A binder for the lipoyl-binding domain of bovine dihydrolipoyllysine-residue acetyltransferase, a component of the pyruvate dehydrogenase complex, faces a mixed chemical problem. The site combines nonpolar side chains, which tend to avoid water, with charged groups and exposed backbone, which need polar partners once they are covered. The binder here is a nanobody. All structures and binding effects below are model predictions, not experimental findings.

Target sequence: HMQVLLPALSPTMTMGTVQRWEKKVGEKLNEGDLLAEIETDKATIGFEVQEEGYLAKILIPEGTRDVPLGTPLCIIV

Starting nanobody: DVQLVESGGGLVQPGGSLRLSCAASGFTFSDYAMGWFRQAPGKEREFIGAINPDGSIKWYAYSEKGRFTISRDNSKNTLYLQMNSLRPEDTAVYYCAALKATSYSYSGYDYWGQGTLVTVSS

A model of the two together, with the target as the first chain:
């Protein structure tokens, strides 16, 4: 199991908004797949997996605002 | 003594490509998430992309989508940024940064390099 945490995505970022999940729970993940989009006050940031796996759980639903840095976003197996 | 040393910058024509490297020493590279940032003259430092310790997750700014690729080689303690289709707007000092992934607080990056200048000009 691996938790994906919201990292610092700028020198001044304190929180972000999970705008959209591009995958559903249980979906197979392939190299290069976009998992989600995070909105910050400076930019829209996406994140991608680089190896095969499955999206086991979404911890922060899309549309959730003001998500602090370090918050677990999802679990990948 | 922690060091992050960027290299690979230089003068390039629009449409060209560059590969930046960031050589790390003085810490266990594979325990750290790594990021690339840039700062153009008169602008704030901006995020380009980040990669988690084992390389399994990449984060990227959508403004650079499809042109820039972040990667790492933990056997060489080196972070890379491949930049394609360069434009004059990409002219900036490029910095690498490191953040220990096991930290309980993501208050920012622990270490920063000194930067490498990329100039895109016809």
């Amino acid at each position: 199991h691996m938790q994906v945490l919201l990292p610092a995505l700028s020198p001044t970022m304190t929180m972000g908004t999970v705008q959209r999940w591009e995958k559903k729970v249980g979906e197979k993940l392939n190299e290069g797949d976009l998992l989600a989009e995070i909105e910050t006050d400076k930019a829209t940031i996406g994140f991608e997996v680089q190896e095969e796996g499955y999206l086991a759980k979404i911890l922060i639903p899309e549309g959730t605002r003001d998500v602090p840095l370090g918050t677990p976003l999802c679990i990948i197996v | 003594d922690v060091q992050l040393v960027e290299s690979g910058g230089g003068l390039v024509q629009p449409g060209g490509s560059l590969r930046l490297s960031c050589a790390a020493s003085g810490f266990t590279f594979s325990d750290y998430a790594m990021g690339w940032f840039r700062q153009a003259p008169g602008k704030e430092r901006e995020f380009i992309g980040a990669i988690n310790p084992d390389g399994s997750i990449k984060w990227y700014a959508y403004s650079e989508k499809g042109r820039f690729t972040i990667s790492r080689d933990n056997s060489k303690n080196t972070l890379y940024l491949q930049m394609n289709s360069l434009r004059p707007e990409d002219t900036a000092v490029y910095y690498c940064a490191a953040l220990k992934a096991t930290s309980y607080s993501y208050s920012g990056y622990d270490y920063w390099g000194q930067g490498t200048l990329v100039t895109v000009s016809s």

Numbering runs sequentially along each chain rather than by an antibody scheme, and residues are the binder's unless marked as the target's. At the start, CDR2 and the adjoining framework pair their backbone with the target's stretch from Thr44 to Gln50. Each trial makes one or more swaps in the parent, the best design so far.

## Trial 1: Ile57→His

Ile57, in CDR2, nestles against target Met2, Val4, Phe47 and Val49. Scored against the target, Ile57→His gives a large predicted loss in affinity. No reliable binding arrangement emerges, probably because a polar imidazole is a poor substitute for a branched hydrocarbon on this greasy patch.

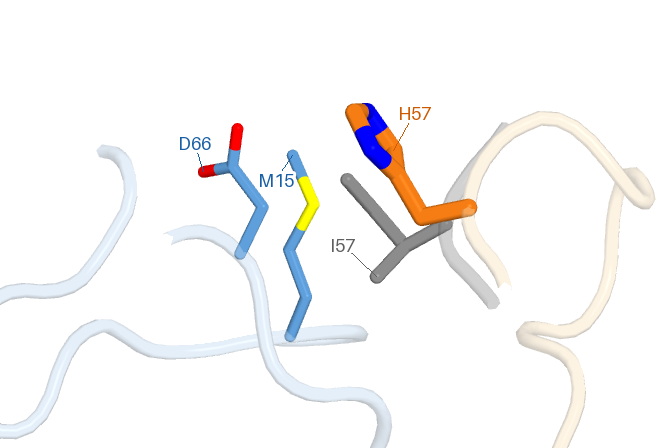
Ile57→His with the parent laid onto the new pose, showing the old side chain in gray, the new in orange, and target Met15 and Asp66 in blue. Here and below, any dashes link polar atoms that lie close in one sampled model; some don't hold up in repeat predictions, and the text doesn't count them.

## Trial 2: Asn52→Leu

Asn52, also in CDR2, only grazes target Met2. When Asn52→Leu is introduced, the modelled complex is slightly weaker. Leucine finds no lasting partner, and although contacts form elsewhere, Ile57 and Trp59 both lose target Val4. That disturbance may explain the small cost.

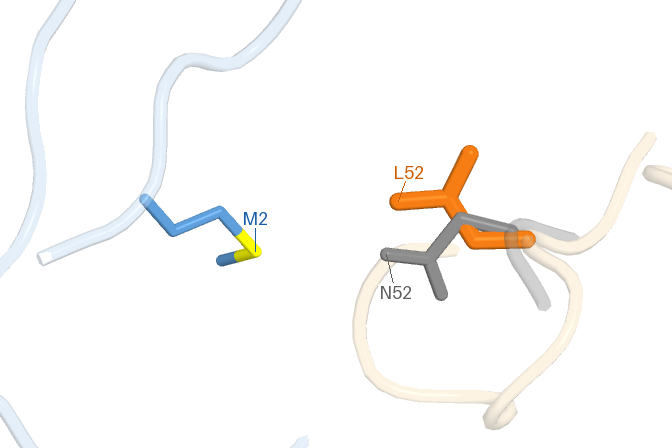
Asn52→Leu beside target Met2.

## Trial 3: Trp59→Phe

Trp59 of CDR2 spreads across target Val4, Leu6, Pro7, Leu9, Ile45, Phe47 and Leu73. The model suggests that Trp59→Phe leaves affinity lower than before. Phenylalanine no longer reaches target Val4, Leu6 or Leu73, so a single ring seems too small to cover this hydrophobic surface.

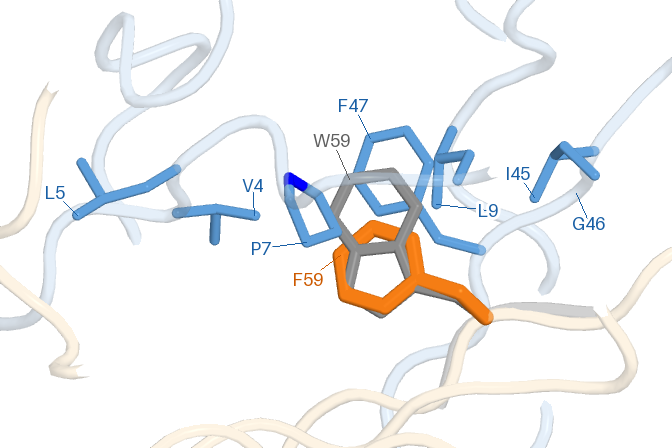
Trp59→Phe among target Val4, Pro7, Leu9, Ile45 and Phe47.

## Trial 4: Lys58→Gln

Lys58 of CDR2 makes a backbone-to-backbone hydrogen bond with target Glu48 and rests on target Gln50. Lys58→Gln is predicted to be a strongly affinity-reducing change. The model cannot place this binder with confidence. Losing a positive charge near target Glu48 may matter, but the contacts do not explain so large an effect.

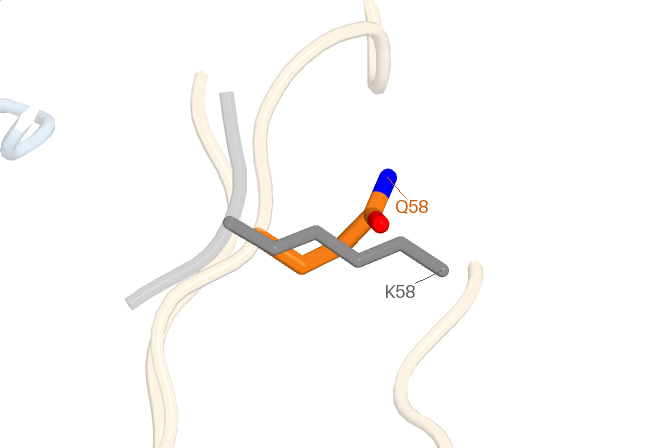
Lys58→Gln with the parent laid onto the new pose and no target residue close enough to draw.

## Trial 5: Lys58→Gln + Tyr106→Ser + Tyr109→Asp

The same swap now comes with two in CDR3. Tyr106 brushes target Leu69, while Tyr109 lies against target Ala8 and hydrogen-bonds to its backbone. This variant shows a large computed loss in affinity, again without a dependable pose. Lys58→Gln alone could account for that, so the tyrosine swaps cannot be judged here.

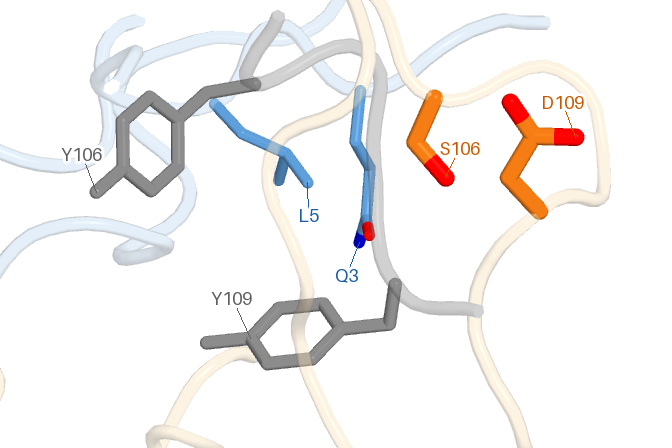
Tyr106→Ser + Tyr109→Asp near target Gln3 and Leu5, with the parent laid onto the new pose.

## Trial 6: Tyr109→Phe

This swap keeps the ring that meets target Ala8 and removes only its hydroxyl. With Tyr109→Phe in place, the predicted complex is much weaker, and its geometry becomes uncertain. The likely reason is that the hydroxyl anchors CDR3 through its hydrogen bond to the target backbone.

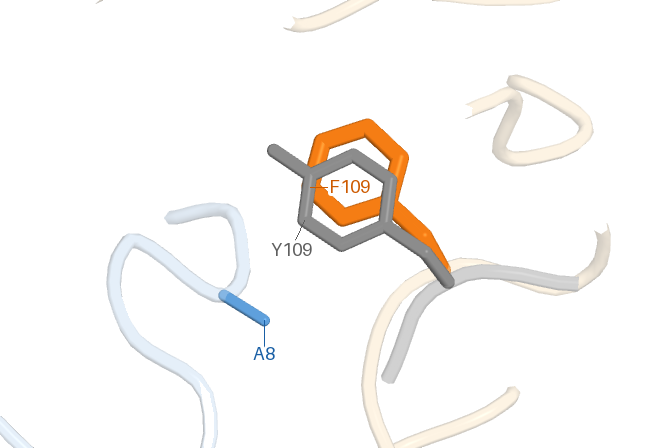
Tyr109→Phe beside target Ala8.

## Trial 7: Lys58→Thr

Threonine, a short residue common in strands, replaces the lysine beside target Glu48 and Gln50. The model puts affinity far lower than before and settles on no trustworthy pose. Threonine could in principle make the same backbone bond, which suggests that lysine's side chain also contributes.

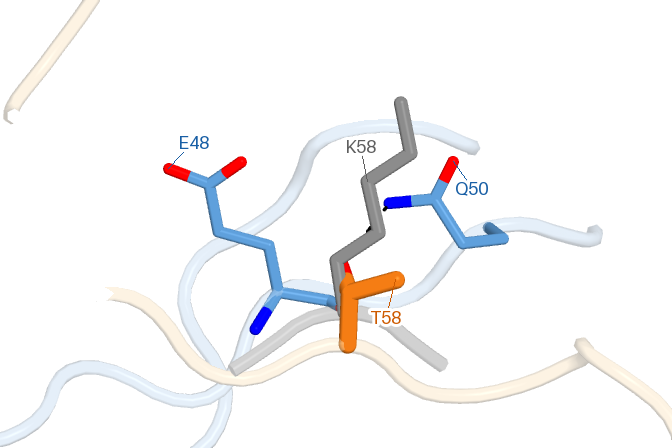
Lys58→Thr beside target Glu48 and Gln50.

## Trial 8: Thr102→Ser

Thr102, in CDR3, has no persistent contact with the target. Thr102→Ser is a slightly affinity-enhancing change in the model, and this variant becomes the parent. Serine makes no persistent contact either, so the interface offers no explanation for the small gain.

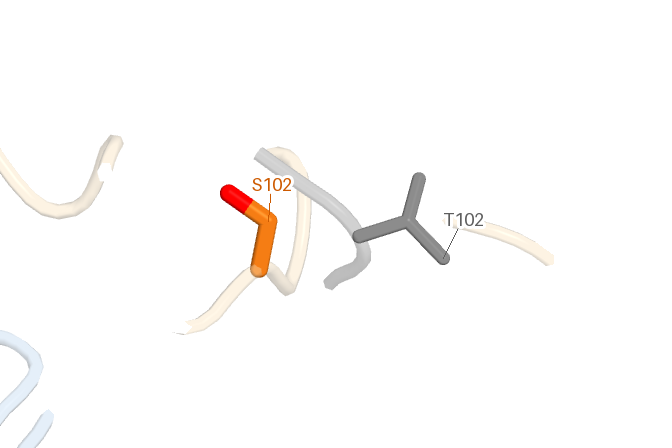
Thr102→Ser, with no target residue close enough to draw.

## Trial 9: Ser103→Leu + Tyr106→Arg + Ser107→Gly

In the new parent, Tyr106 leans on target Leu69, while these two CDR3 serines have no stable target partner. The variant shows essentially no change in predicted affinity, and the parent stays. Leu103 and Arg106 do not engage the target, and Gly107 only skims target Leu69. The tyrosine's packing may be worth little.

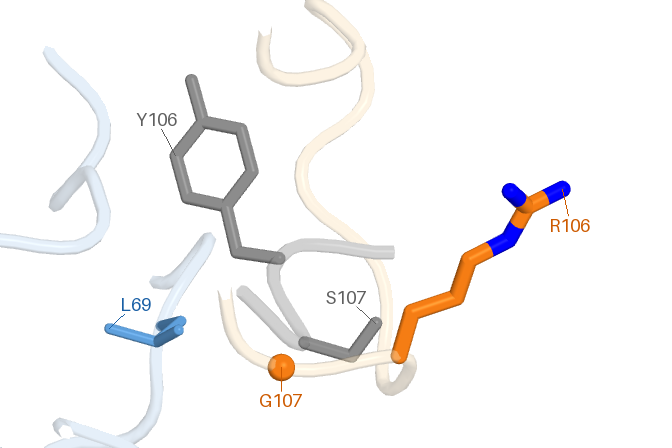
Tyr106→Arg + Ser107→Gly near target Leu69, with the parent laid onto the new pose.

## Trial 10: Tyr106→Ser

Here the ring resting on target Leu69 is removed by itself. When Tyr106→Ser is introduced, the modelled complex is about as tight as before, and the swap is not kept. Serine makes only glancing contact with target Met13 and Leu69, so an aromatic ring appears dispensable here.

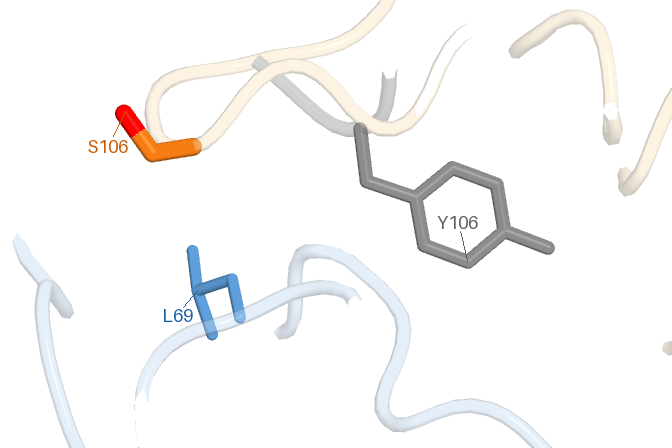
Tyr106→Ser near target Leu69, with the parent laid onto the new pose.

## Trial 11: Lys58→Ser + Ser103→Tyr + Gly108→Trp

Lys58 pairs with target Glu48, Ser103 has no regular contact, and Gly108 of CDR3 lightly meets target Ala8 and Leu69. The model suggests that these swaps leave affinity far lower, with no well-defined complex. Losing the lysine is a plausible cause, though the two bulky rings could also crowd CDR3.

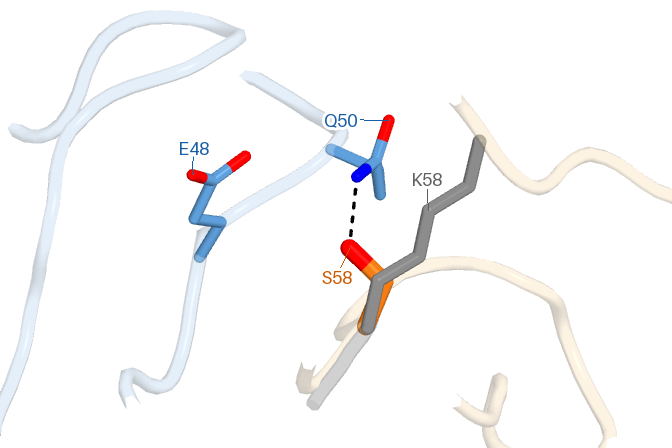
Lys58→Ser beside target Glu48 and Gln50.

## Trial 12: Ser56→Leu + Ile57→Lys + Tyr106→Trp

Ser56 of CDR2 shares a backbone hydrogen bond with target Gln50 and touches target Glu51. Ile57 covers the patch around target Phe47, and Tyr106 meets target Leu69. The combination is predicted to reduce affinity sharply, and no convincing pose results. Placing a charge on the nonpolar patch is the likeliest cause, although this trial does not isolate it.

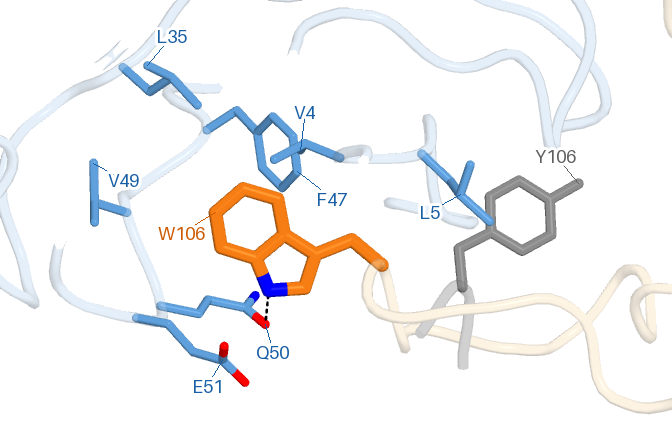
Tyr106→Trp near target Val4, Leu5, Phe47 and Val49, with the parent laid onto the new pose.

## Trial 13: Lys58→Asn + Trp59→Leu + Tyr106→Phe

These swaps alter the lysine beside target Glu48, the tryptophan on the hydrophobic surface and the tyrosine on target Leu69. The computed result is a loss in affinity. Asn58 keeps the backbone bond, so that bond does not require lysine. Phe106 moves to target Ser10 and Pro11, which Phe37 relinquishes. Leu59 loses the same contacts that phenylalanine did, suggesting that reduced coverage contributes.

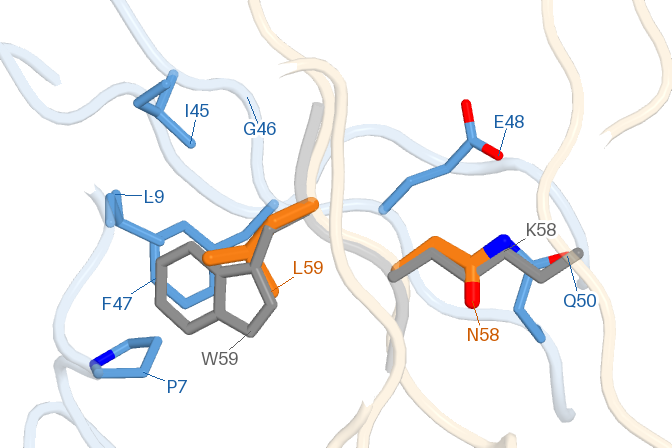
Lys58→Asn + Trp59→Leu among target Pro7, Leu9, Ile45, Phe47, Glu48 and Gln50.

## Trial 14: Ala33→Leu + Ala101→Leu + Tyr106→Arg

Neither Ala33 in CDR1 nor Ala101 in CDR3 holds a contact with the target, while Tyr106 lies on target Leu69. When these swaps are introduced, the predicted complex is much tighter, and all three enter the parent.

Leu33 now presses on target Pro7, Leu101 grazes target Leu5, and Arg106 only brushes target Leu69. Tyr104 gains target Leu6, while Trp59 gives up target Leu6 and Ile45. Added nonpolar cover around the target's Leu5 to Pro7 is a plausible reason for the gain, but no single swap can take the credit.

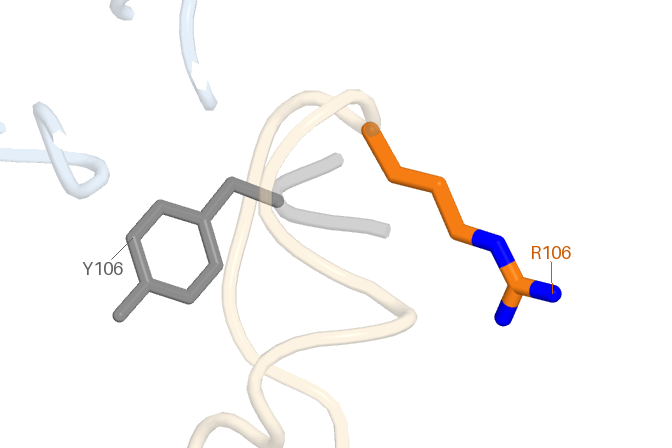
Tyr106→Arg with the parent laid onto the new pose and no target residue close enough to draw.

## Trial 15: Tyr104→Gly

Tyr104 of CDR3 lies across target Leu5, Leu6, Pro7 and Gly70. The model suggests that Tyr104→Gly leaves affinity higher than before, and the swap is carried forward. Gly104 forms a backbone-to-backbone hydrogen bond with target Gly70, and Leu101 settles onto target Leu6 and Pro7. Removing the ring probably makes room for the leucine, while glycine's flexibility lets the backbone approach.

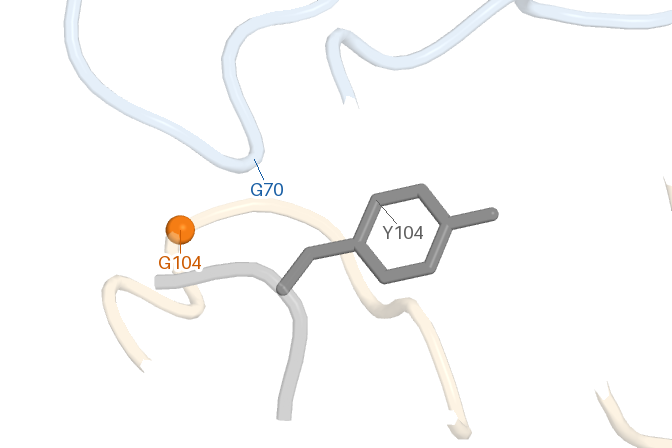
Tyr104→Gly beside target Gly70, with the parent laid onto the new pose.

## Trial 16: Lys58→Tyr + Leu99→Met + Leu101→Trp

Lys58 meets target Glu48 and Gln50. In CDR3, Leu99 touches target Pro7, and Leu101 covers target Leu5, Leu6 and Pro7. Together the swaps are an affinity-reducing change in the model. Tyr58 preserves the lysine's contacts and Met99 adds target Ala8, but Trp101 shifts to target Val4 and Leu5. Tyr62 also loses its backbone bond to target Thr44. Either disruption could contribute, as could the lost charge.

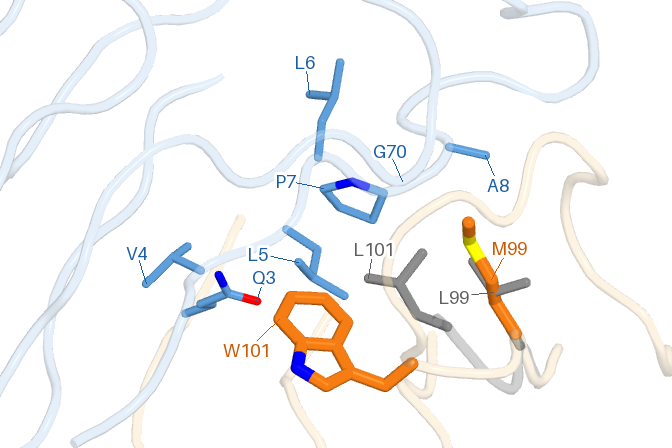
Leu99→Met + Leu101→Trp along target Gln3 to Ala8 and Gly70.

## Trial 17: Ser107→Pro

Ser107 has only a faint contact with target Leu69. Scored against the target, Ser107→Pro gives a predicted loss in affinity. Proline reaches target Thr14, but Gly104 loses its bond to target Gly70 and Leu101 leaves target Leu6. The rigid ring probably bends CDR3 away from its favored shape.

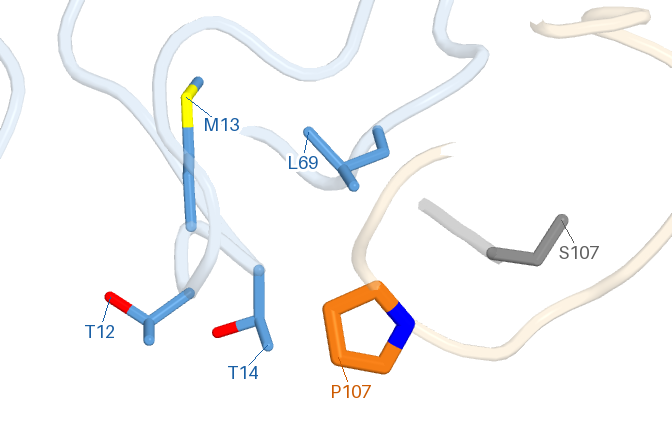
Ser107→Pro near target Thr12, Met13, Thr14 and Leu69.

## Trial 18: Ser105→Met

Ser105 of CDR3 makes its own backbone hydrogen bond with target Gly70. With Ser105→Met, the modelled complex is weaker. Methionine rests on target Pro68, both backbone bonds to target Gly70 disappear, and Leu101 loses target Leu6. The new packing apparently does not repay the disruption of the loop.

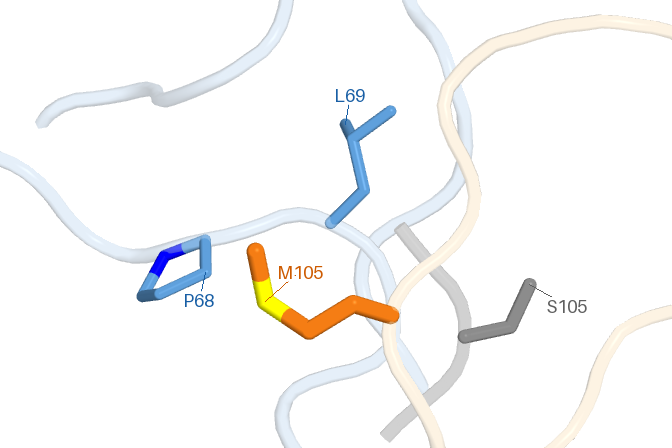
Ser105→Met beside target Pro68 and Leu69.

## Trial 19: Leu33→Gly

Leu33 sits against target Pro7. The model suggests that Leu33→Gly leaves affinity far lower than before. Glycine loses that contact, Leu101 slips off target Leu6, and Gly104 no longer bonds to target Gly70. Extra contacts by Trp59 and Leu99 do not compensate. Leu33 thus seems both to cover the proline and to support CDR3, although glycine may also loosen CDR1.

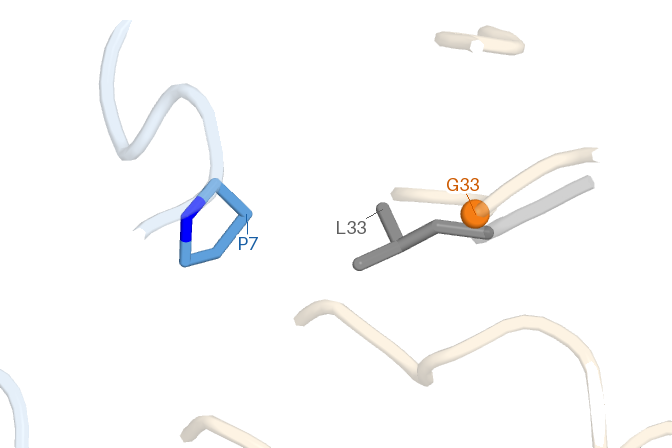
Leu33→Gly beside target Pro7.

## What this target wants

The best design is the one from trial 15, carrying Ala33→Leu + Ala101→Leu + Thr102→Ser + Tyr104→Gly + Tyr106→Arg. It is predicted to bind far better than the starting nanobody, with a confidently modelled interface.

Final sequence: DVQLVESGGGLVQPGGSLRLSCAASGFTFSDYLMGWFRQAPGKEREFIGAINPDGSIKWYAYSEKGRFTISRDNSKNTLYLQMNSLRPEDTAVYYCAALKLSSGSRSGYDYWGQGTLVTVSS

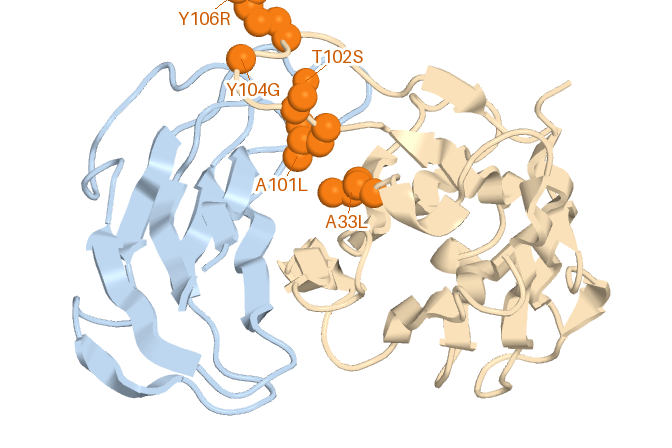
The final complex, with the target in pale blue, the binder in pale orange and the side chains that differ from the start as orange spheres.

The predictions favor well-fitted hydrophobic side chains: Ile57 on target Met2, Val4, Phe47 and Val49, the broad ring of Trp59 beside it, and leucines at binder positions 33, 99 and 101 around target Pro7. They also favor lysine at 58, within the segment that pairs with the target backbone, and the Tyr109 hydroxyl for target Ala8. Small residues at 104 and 105 let CDR3 bond to target Gly70.

In the framework, Phe37, Arg45, Phe47, Tyr60 and Tyr62 add contacts, and Glu44 and Lys65 form salt bridges with target Lys42 and Glu48 respectively, though no swap tests these positions. Position 106 tolerates quite different side chains.

The predictions argue against polar or charged residues at 57, smaller side chains at 59, glycine at 33, replacing Lys58 or Tyr109, bulk at 104 or 105, and proline at 107. In CDR3, they favor keeping the backbone close to target Gly70 over reaching for another side-chain contact.